A histidine stands where a loop joins a strand in the target, S-adenosylmethionine decarboxylase from the Patescibacteria group, beside a sheet carrying both hydrophobic and charged side chains. The binder is a 72-residue minibinder with two helices. All structures and binding outcomes here are computational estimates, and none has been measured.

Target sequence: MKSPRYHVIVDLTHAKPDVIRDQSRLEQFLKDIVTRVEMKIISGPTAVQGVPENPGLSAFAVLDYSHAAVHTFTEHDEVMIDIFSCKPFDREKARQAVLETFATPESDVRSQEIWWQSQTV

Starting binder sequence: SGERERQREEDRWLARRLAINLDVARLALRVYEEKAAKEGLDEETVFKVEQMASEQITATANQLDEVRRRSQ

Backbone model:
């Protein structure tokens, strides 16, 4: 394995307006996606308001091998999801959890797997 | 060309995305450390989480720098 760290991002537009404004739904989503990728939450979920320039909600959880985060941007009904892990995980299950929670028929979905090798900064 | 412009657009999107990731990763680590101290969490677990978070922050920052350079 060339990369000891795995990072996947999933962004989508035209997300479900009620879900992206509901802190409890975002926290539940984090619990659900963590279970699907077979990890455990060791801290969180914790939610905060986003920055003034991009109003919305941010929720995150620290996992046994990673972290997971969701950010919503309520001016344009957008959502961004991250999972960063030191072990491999099933990206398609993670992607499906995102779609099931947030997507509408109008949504455009972008996803990308990013990985990196350990190096000194 | 259209392909190079599309690639630069993708890189600008990725740069904005990684900047948000970096801010949230730093916030998550700060929140975790406060909770760990207050609740007296297991020291070995705390060390591992802090190490992983620091590596993730460093990796994300390096990727952001790389993407910004190539999106110019």
């Amino acid at each position: 394995m060339k990369s000891p760290r795995y990072h996947v991002i999933v962004d989508l537009t035209h997300a479900k307006p009620d879900v992206i404004r509901d802190q409890s739904r975002l926290e539940q989503f984090l619990k659900d996606i963590v279970t699907r990728v077979e990890m455990k939450i060791i801290s969180g979920p914790t939610a905060v308001q986003g920055v003034p320039e991009n109003p919305g909600l941010s929720a995150f959880a620290v996992l046994d091998y990673s972290h997971a985060a969701v950010h919503t941007f309520t001016e344009h009904d957008e959502v961004m999801i991250d999972i960063f892990s030191c072990k491999p995980f099933d990206r398609e299950k993670a992607r499906q959890a995102v779609l099931e929670t947030f997507a509408t028929p109008e949504s455009d979905v972008r996803s990308q797997e990013i990985w990196w090798q350990s190096q000194t900064v | 060309s259209g392909e190079r412009e599309r690639q630069r657009e993708e890189d600008r999107w990725l740069a904005r995305r990684l900047a948000i990731n970096l801010d949230v990763a730093r916030l998550a680590l700060r929140v975790y450390e406060e909770k760990a101290a207050k609740e007296g969490l297991d020291e070995e677990t705390v060390f591992k989480v802090e190490q992983m978070a620091s590596e993730q922050i460093t990796a994300t920052a390096n990727q952001l720098d790389e993407v910004r350079r190539r999106s110019q």

Each variant is built on and compared with the baseline, the best design so far. The first baseline is the starting binder, which cannot be placed reliably on the target.

## Variant 1: position 27

Leucine 27 to alanine shortens a side chain on the binder's first helix, with no contacts yet assignable. The predicted interaction is about as strong as the baseline's. The binder still has no reliable placement, so this says little about the position. Leu27 stays.

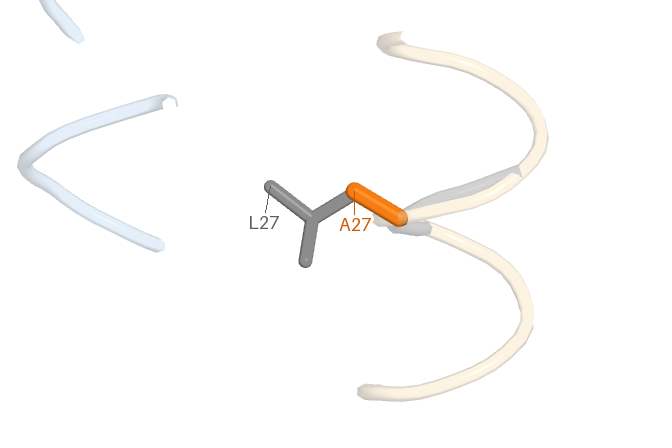
Leucine 27 to alanine, with the old binder laid onto the new pose and no target residue in range; close-ups show old side chains in gray, new ones in orange and target residues in blue. Each close-up shows one of several predicted models, with close polar atoms joined by dashes; some don't hold up in repeat predictions, and the text doesn't count them.

## Variant 2: positions 24 and 63

Valine 24 to tyrosine and glutamine 63 to tyrosine put an aromatic ring on each helix, replacing residues with no assignable contacts. For predicted binding, the pair is highly beneficial.

A defined pose emerges. Binder Tyr24 lies against target His67 and Ala69 and hydrogen-bonds to His71, while binder Tyr63 rests on target Ile114. The rings plausibly anchor both helices to the sheet, though their shares cannot be separated. Both enter the baseline.

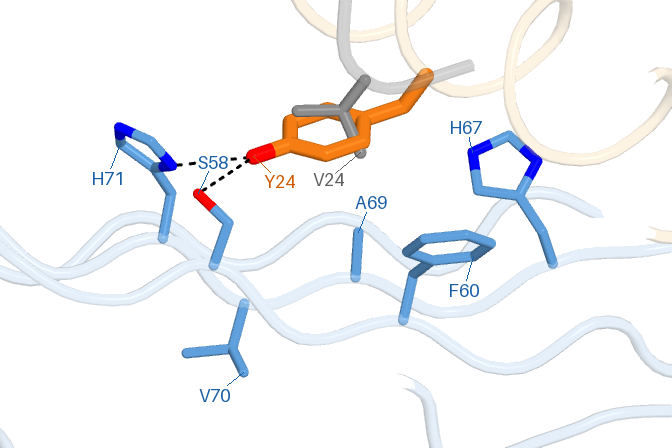
Valine 24 to tyrosine, with target Phe60, His67, Ala69 and His71 among the residues drawn.

## Variant 3: position 25

Alanine 25 to tryptophan enlarges a first-helix residue that only grazes target His67. Predicted affinity is lowered relative to the baseline.

The indole stacks against and hydrogen-bonds to target His67, but the binder moves, and its Trp13 leaves target Asp11 and Ser111. The local gain seems to cost a better overall fit. Ala25 stays.

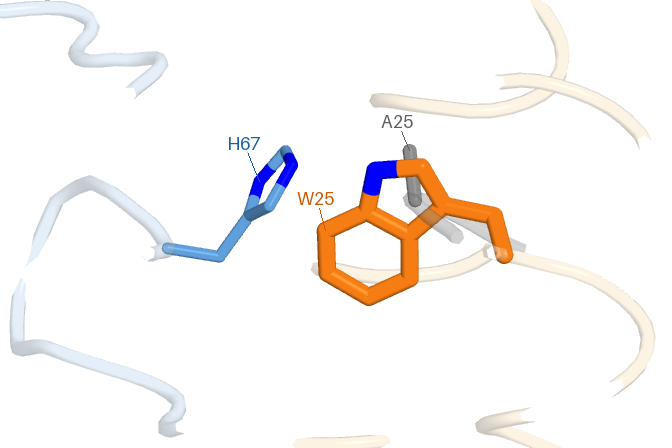
Alanine 25 to tryptophan beside target His67.

## Variant 4: position 28

Alanine 28 to glycine removes a first-helix methyl group nestled against target Phe60, Val62 and His67. In silico, affinity declines.

Glycine holds no lasting contact, and the pose changes. Losing a snug methyl probably hurts, and glycine may also loosen the helix. Ala28 stays.

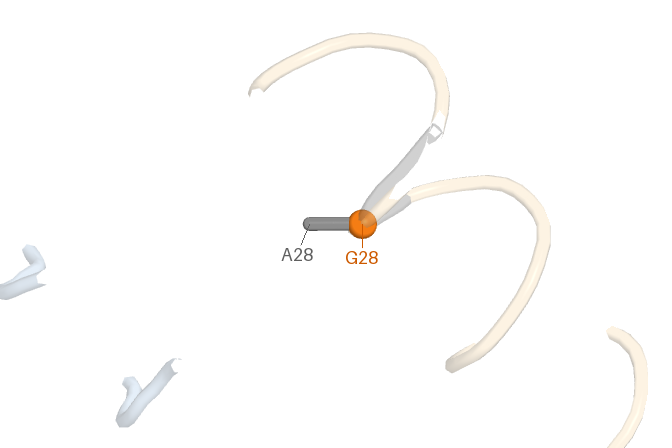
Alanine 28 to glycine, with the old binder laid onto the new pose and no target residue in range.

## Variant 5: position 27

Leucine 27 to isoleucine reshapes a side chain that now rests on target Phe60. The variant is predicted to bind less strongly.

Isoleucine merely brushes target Val51 as the binder repositions. Branching next to the backbone may keep it from reaching the ring that leucine covers. Leu27 stays.

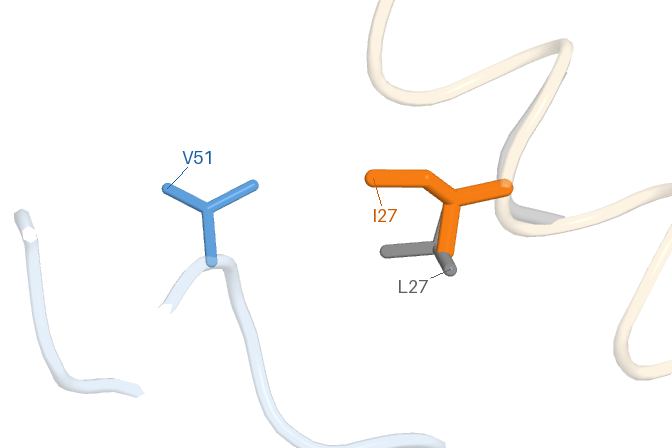
Leucine 27 to isoleucine near target Val51, with the old binder laid onto the new pose.

## Variant 6: positions 17 and 28

Arginine 17 to histidine is paired with alanine 28 to phenylalanine, both on the first helix. Binder Arg17 lies along target Ile9, Asp11 and Met80, forms salt bridges with Asp11 and Asp82, and hydrogen-bonds to the Ile81 backbone. Binder Ala28 meets target Phe60, Val62 and His67. Together, the substitutions weaken the predicted interaction.

Binder His17 keeps the packing and hydrogen-bonds to target Asp11, but forms no salt bridge. Binder Phe28 loses target His67 in an altered pose. Lost charge, added bulk or both could be responsible. Neither is kept.

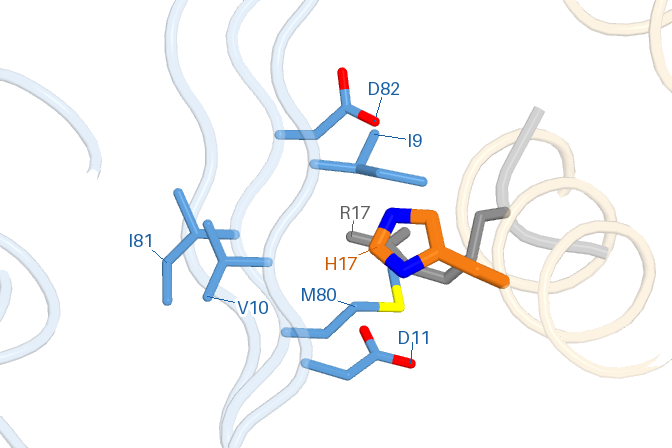
Arginine 17 to histidine among target Ile9, Asp11, Met80, Ile81 and Asp82.

## Variant 7: positions 18 and 21

Leucine 18 to arginine and asparagine 21 to tyrosine both alter the first helix. Binder Leu18 skims target His7 and Ile114, while binder Asn21 sits against target His7, Asp82 and Phe84 and hydrogen-bonds to His67. The pair is very harmful to predicted binding.

The binder can no longer be placed reliably. Tyrosine may crowd the space that asparagine occupies, but the arginine could equally be at fault. Both are dropped.

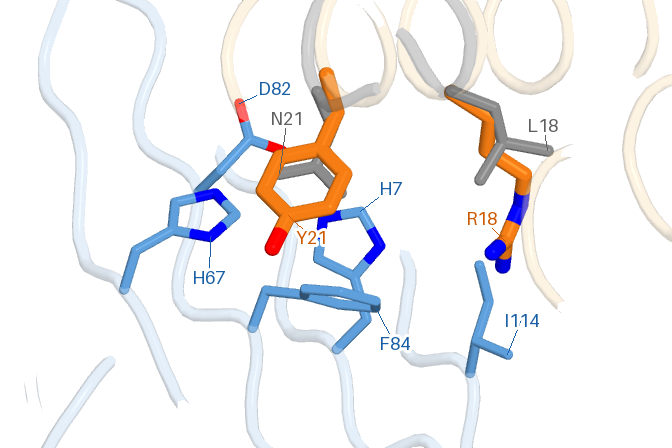
Asparagine 21 to tyrosine and leucine 18 to arginine, laid onto the earlier pose near target His7, His67, Asp82, Phe84 and Ile114.

## Variant 8: positions 21 and 24

Asparagine 21 to aspartate adds charge beside target His7, His67, Asp82 and Phe84. Tyrosine 24 to valine removes the ring that meets target His67, Ala69 and His71. Predicted affinity is sharply lowered.

No dependable pose remains. Binder Asp21 could repel target Asp82, and valine gives up a likely anchor, but the effects are confounded. The baseline stands.

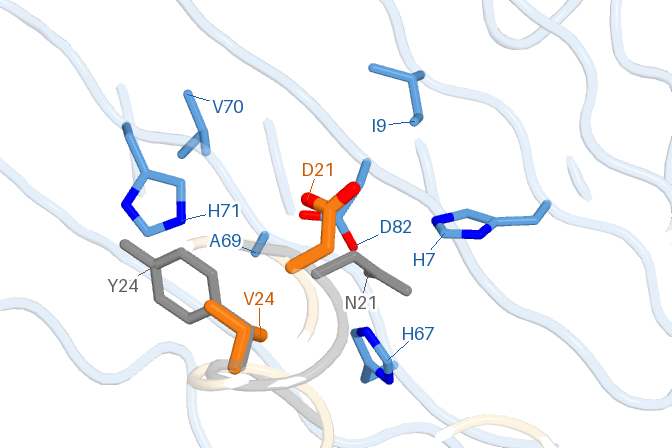
Asparagine 21 to aspartate and tyrosine 24 to valine, with target His7, His67, His71 and Asp82 among the residues drawn.

## Variant 9: positions 25 and 71

Alanine 25 to tyrosine enlarges the residue grazing target His67, while serine 71 to alanine changes a second-helix residue with no lasting contact. Computed affinity falls below the baseline's.

In a displaced pose, binder Tyr25 touches and hydrogen-bonds to target Asp82, which loses its salt bridge to binder Arg17. Binder Ala71 makes no stable contact either. Bulk at 25 is a plausible cause, though it is not isolated here. Neither is kept.

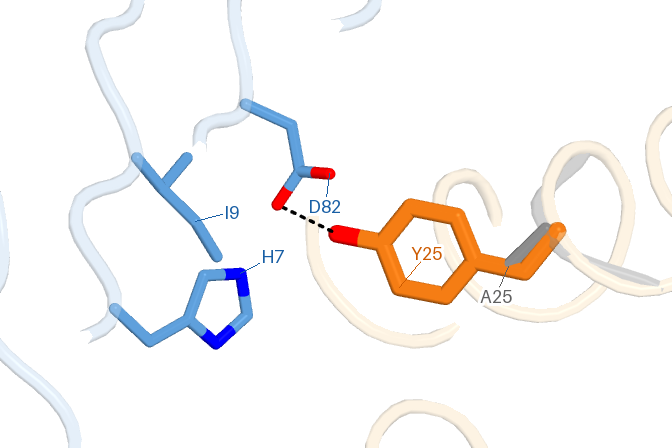
Alanine 25 to tyrosine near target His7, Ile9 and Asp82, with the old binder laid onto the new pose.

## Variant 10: positions 21 and 55

Asparagine 21 to alanine trims the residue contacting target His7, His67, Asp82 and Phe84. Glutamate 55 to aspartate shortens a second-helix acid that skims target Ser3. This variant is expected to bind more strongly.

Binder Ala21 only brushes target His7, Asp82 and Phe84, and binder Asp55 has no persistent partner. Elsewhere, binder Tyr24, Tyr32 and Val49 gain packing on target His71, Ser43 and Val62 respectively, while binder Trp13 leaves target Ile9 and Asp11. The new residues' own contacts do not explain the gain; perhaps smaller side chains let the helices settle. Both join the baseline.

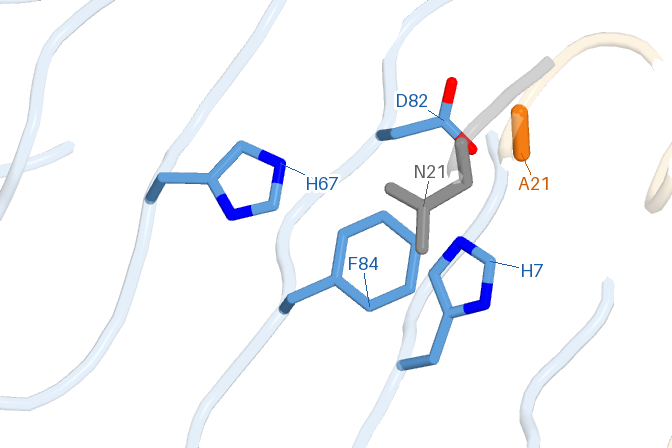
Asparagine 21 to alanine near target His7, His67, Asp82 and Phe84.

## Variant 11: position 56

Glutamine 56 to aspartate changes a second-helix residue in glancing contact with target Tyr65 to His67 and Phe84 to Cys86. The substitution strengthens the predicted interaction.

Binder Asp56 forms a salt bridge with target Arg5, hydrogen-bonds to Ser66 and rests against Phe84. A short carboxylate appears well matched to the neighboring positive charge and hydroxyl. It is carried forward.

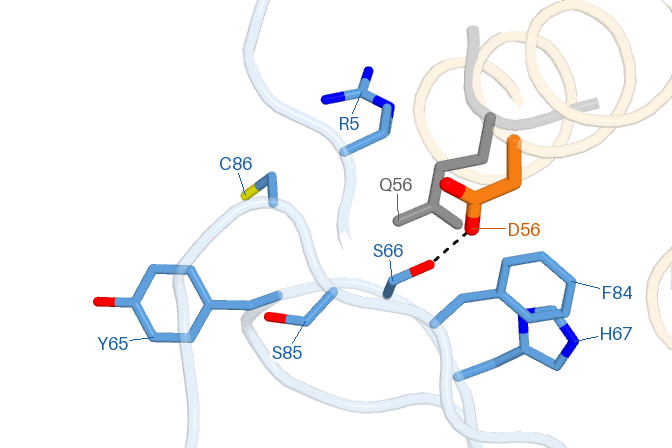
Glutamine 56 to aspartate, with target Arg5, Ser66, His67 and Phe84 among the residues drawn.

## Variant 12: position 25

Alanine 25 to tryptophan returns on the updated baseline, where the alanine still grazes target His67. It is very harmful to modelled binding.

The ring contacts target His67, but binder Leu27, Val31 and Tyr32 lose target Phe60, Thr46 and Val62 respectively. The bulk probably props this end of the helix off the sheet. Ala25 stays.

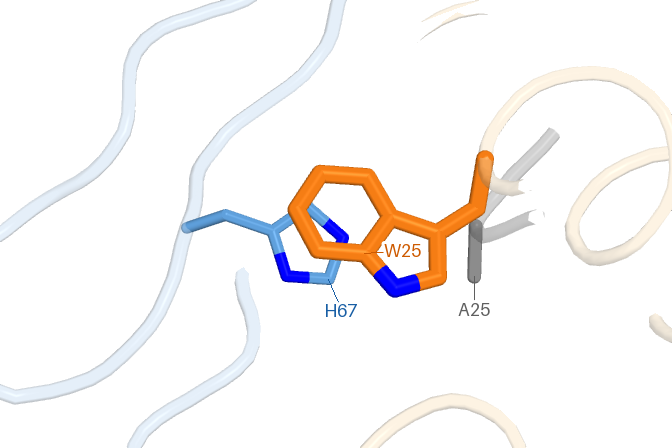
Alanine 25 to tryptophan on the updated baseline, beside target His67.

## Variant 13: positions 17 and 59

Arginine 17 to lysine changes the residue bridging target Asp11 and Asp82. Alanine 59 to isoleucine enlarges a second-helix residue resting on target Arg5. Predicted affinity is greatly lowered.

Binder Lys17 keeps its packing and the salt bridge to target Asp11, but loses Asp82 and the Ile81 backbone. Binder Ile59 additionally reaches target Phe84 and Trp116, while binder Asp56 loses its hydrogen bond to target Ser66. Lysine may be unable to mimic arginine's forked head, or isoleucine may crowd its neighbors. Both are dropped.

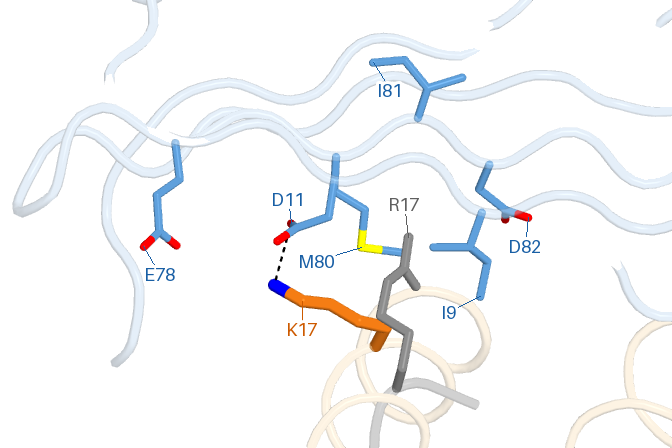
Arginine 17 to lysine, with target Asp11, Met80, Ile81 and Asp82 among the residues drawn.

## Variant 14: position 31

Valine 31 to alanine shrinks a first-helix side chain seated on target Thr46, Val48 and Phe60. In silico, affinity declines steeply.

Alanine reaches only target Val48, and binder Leu27 and Tyr32 lose packing too. Valine seems to fill a hollow that steadies this whole patch, and it stays.

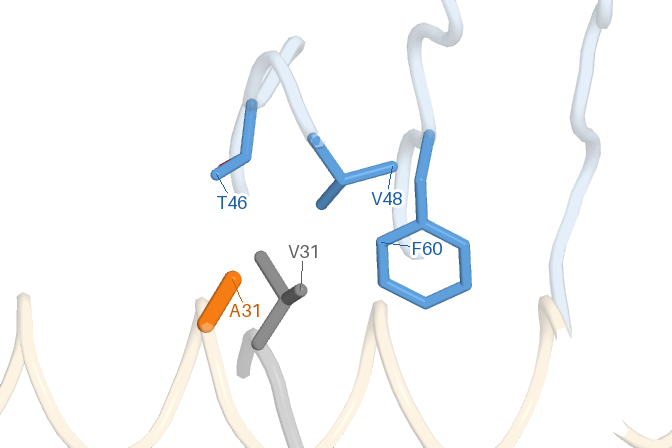
Valine 31 to alanine against target Thr46, Val48 and Phe60.

## Variant 15: position 56

Aspartate 56 to tyrosine replaces the acid engaging target Arg5, Ser66 and Phe84. The variant is predicted to bind far less strongly.

Tyrosine lies against target His7, His67 and Phe84 and hydrogen-bonds to Asp82. However, the salt bridge is gone, the binder moves, and its Leu27 and Val31 lose contacts. Charge and compactness probably matter more here than surface area. Asp56 stays.

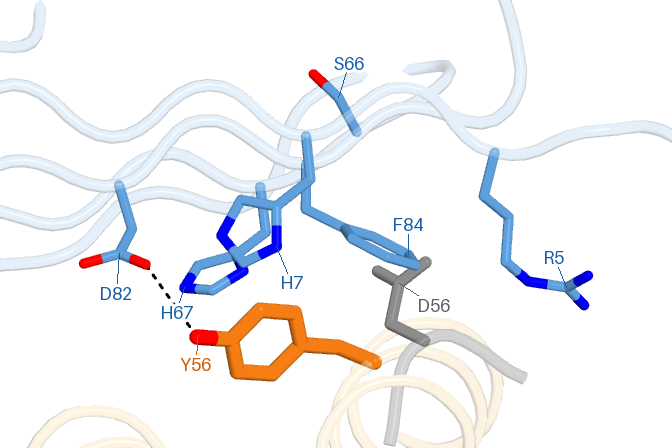
Aspartate 56 to tyrosine among target Arg5, His7, Ser66, His67, Asp82 and Phe84.

## Variant 16: position 25

Alanine 25 to lysine puts a flexible, charged chain where a methyl grazes target His67. The predicted interaction becomes much weaker.

Lysine hydrogen-bonds to target His67 and lies along it and Phe84, but binder Asp56 loses its bond to target Ser66, and binder Ala59 leaves target Arg5. Like the aromatics, it seems too large for this spot. Ala25 stays.

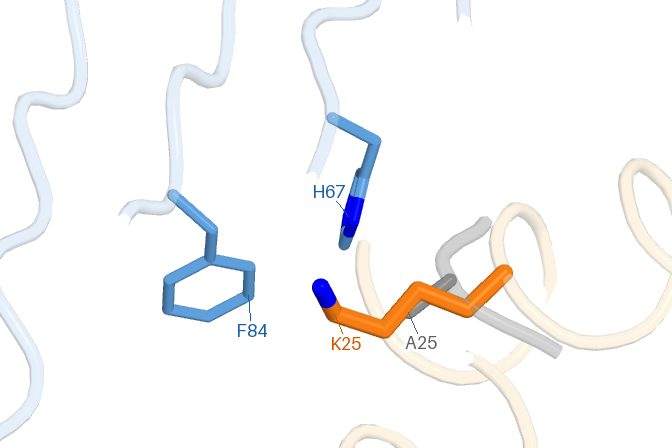
Alanine 25 to lysine beside target His67 and Phe84.

## Variant 17: position 53

Alanine 53 to leucine lengthens a second-helix residue with no lasting target contact. For predicted binding, this is beneficial.

Leucine settles against target His67, as does binder Asp56, and binder Ala59 and Asn62 gain target Trp116. It likely fills vacant space and helps seat the second helix. Leu53 joins the baseline.

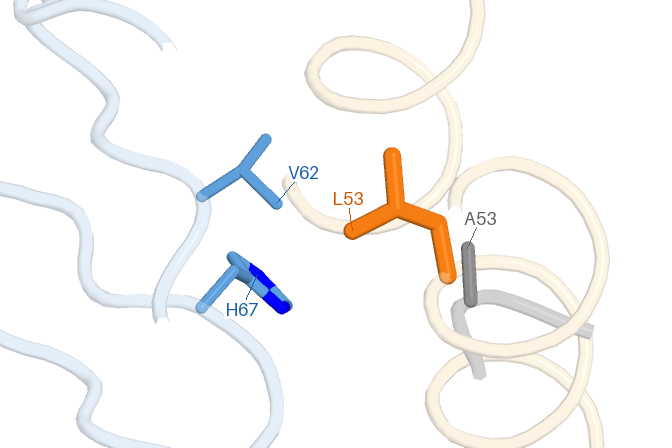
Alanine 53 to leucine near target Val62 and His67.

## Variant 18: position 52

Methionine 52 to arginine changes a second-helix residue lying on the target loop at Tyr65 and Ser66. Predicted affinity is lowered.

Arginine instead contacts target Val62 and hydrogen-bonds to the Asp64 backbone, while binder Val31 loses target Thr46 and Phe60. The uncharged methionine apparently fits the loop with less disturbance elsewhere. Met52 stays.

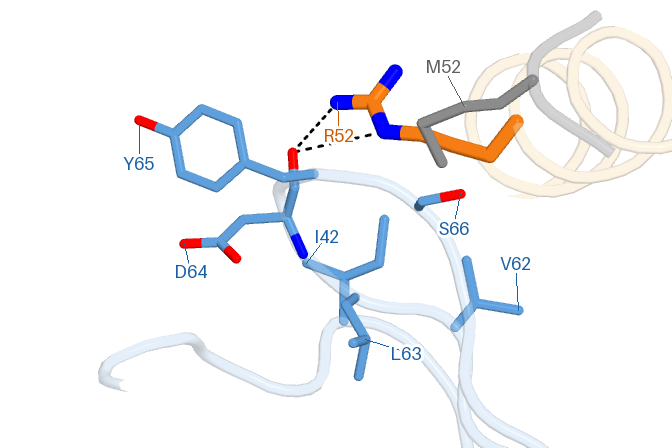
Methionine 52 to arginine beside target Ile42 and Val62 through Ser66.

## The resulting design

Variant 17 is the best overall, with a confidently modelled interface and far better predicted binding than the start. It carries the substitutions to Ala21, Tyr24, Leu53, Asp55, Asp56 and Tyr63.

Final binder sequence: SGERERQREEDRWLARRLAIALDYARLALRVYEEKAAKEGLDEETVFKVEQMLSDDITATANYLDEVRRRSQ

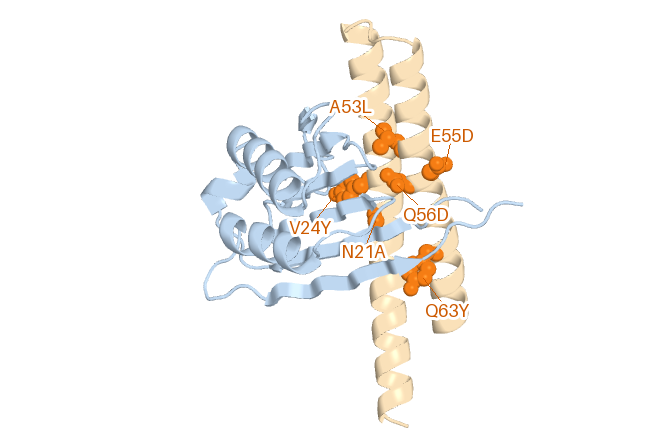
The whole final complex, with the target in pale blue, the binder in pale orange and side chains that differ from the start as orange spheres.

## What the target wants

On the first helix, the predictions favor a hydrophobic patch of binder Leu27, Ala28 and Val31 over target Phe60, each with its particular size and shape. Binder Arg17 suits target Asp11 and Asp82, although its replacements were tested only in pairs. The jointly introduced tyrosines appear to anchor the binder, with Tyr24 ending on target His71 and Phe73, and Tyr63 on target Ile114.

On the second helix, they favor a short acid at binder position 56, facing target Arg5 and Ser66; in the final model, binder Asp55 also pairs with that arginine. Uncharged, hydrophobic side chains suit the neighboring surface, with binder Met52 on the target loop and binder Leu53 on target His67.

They favor alanine at binder position 25 and, less certainly, at 21. The changes to avoid are bulk at 25, glycine at 28, isoleucine at 27, a smaller residue at 31, arginine at 52 and tyrosine at 56. Extra contact with target His67 is favored only when the rest of the interface stays seated.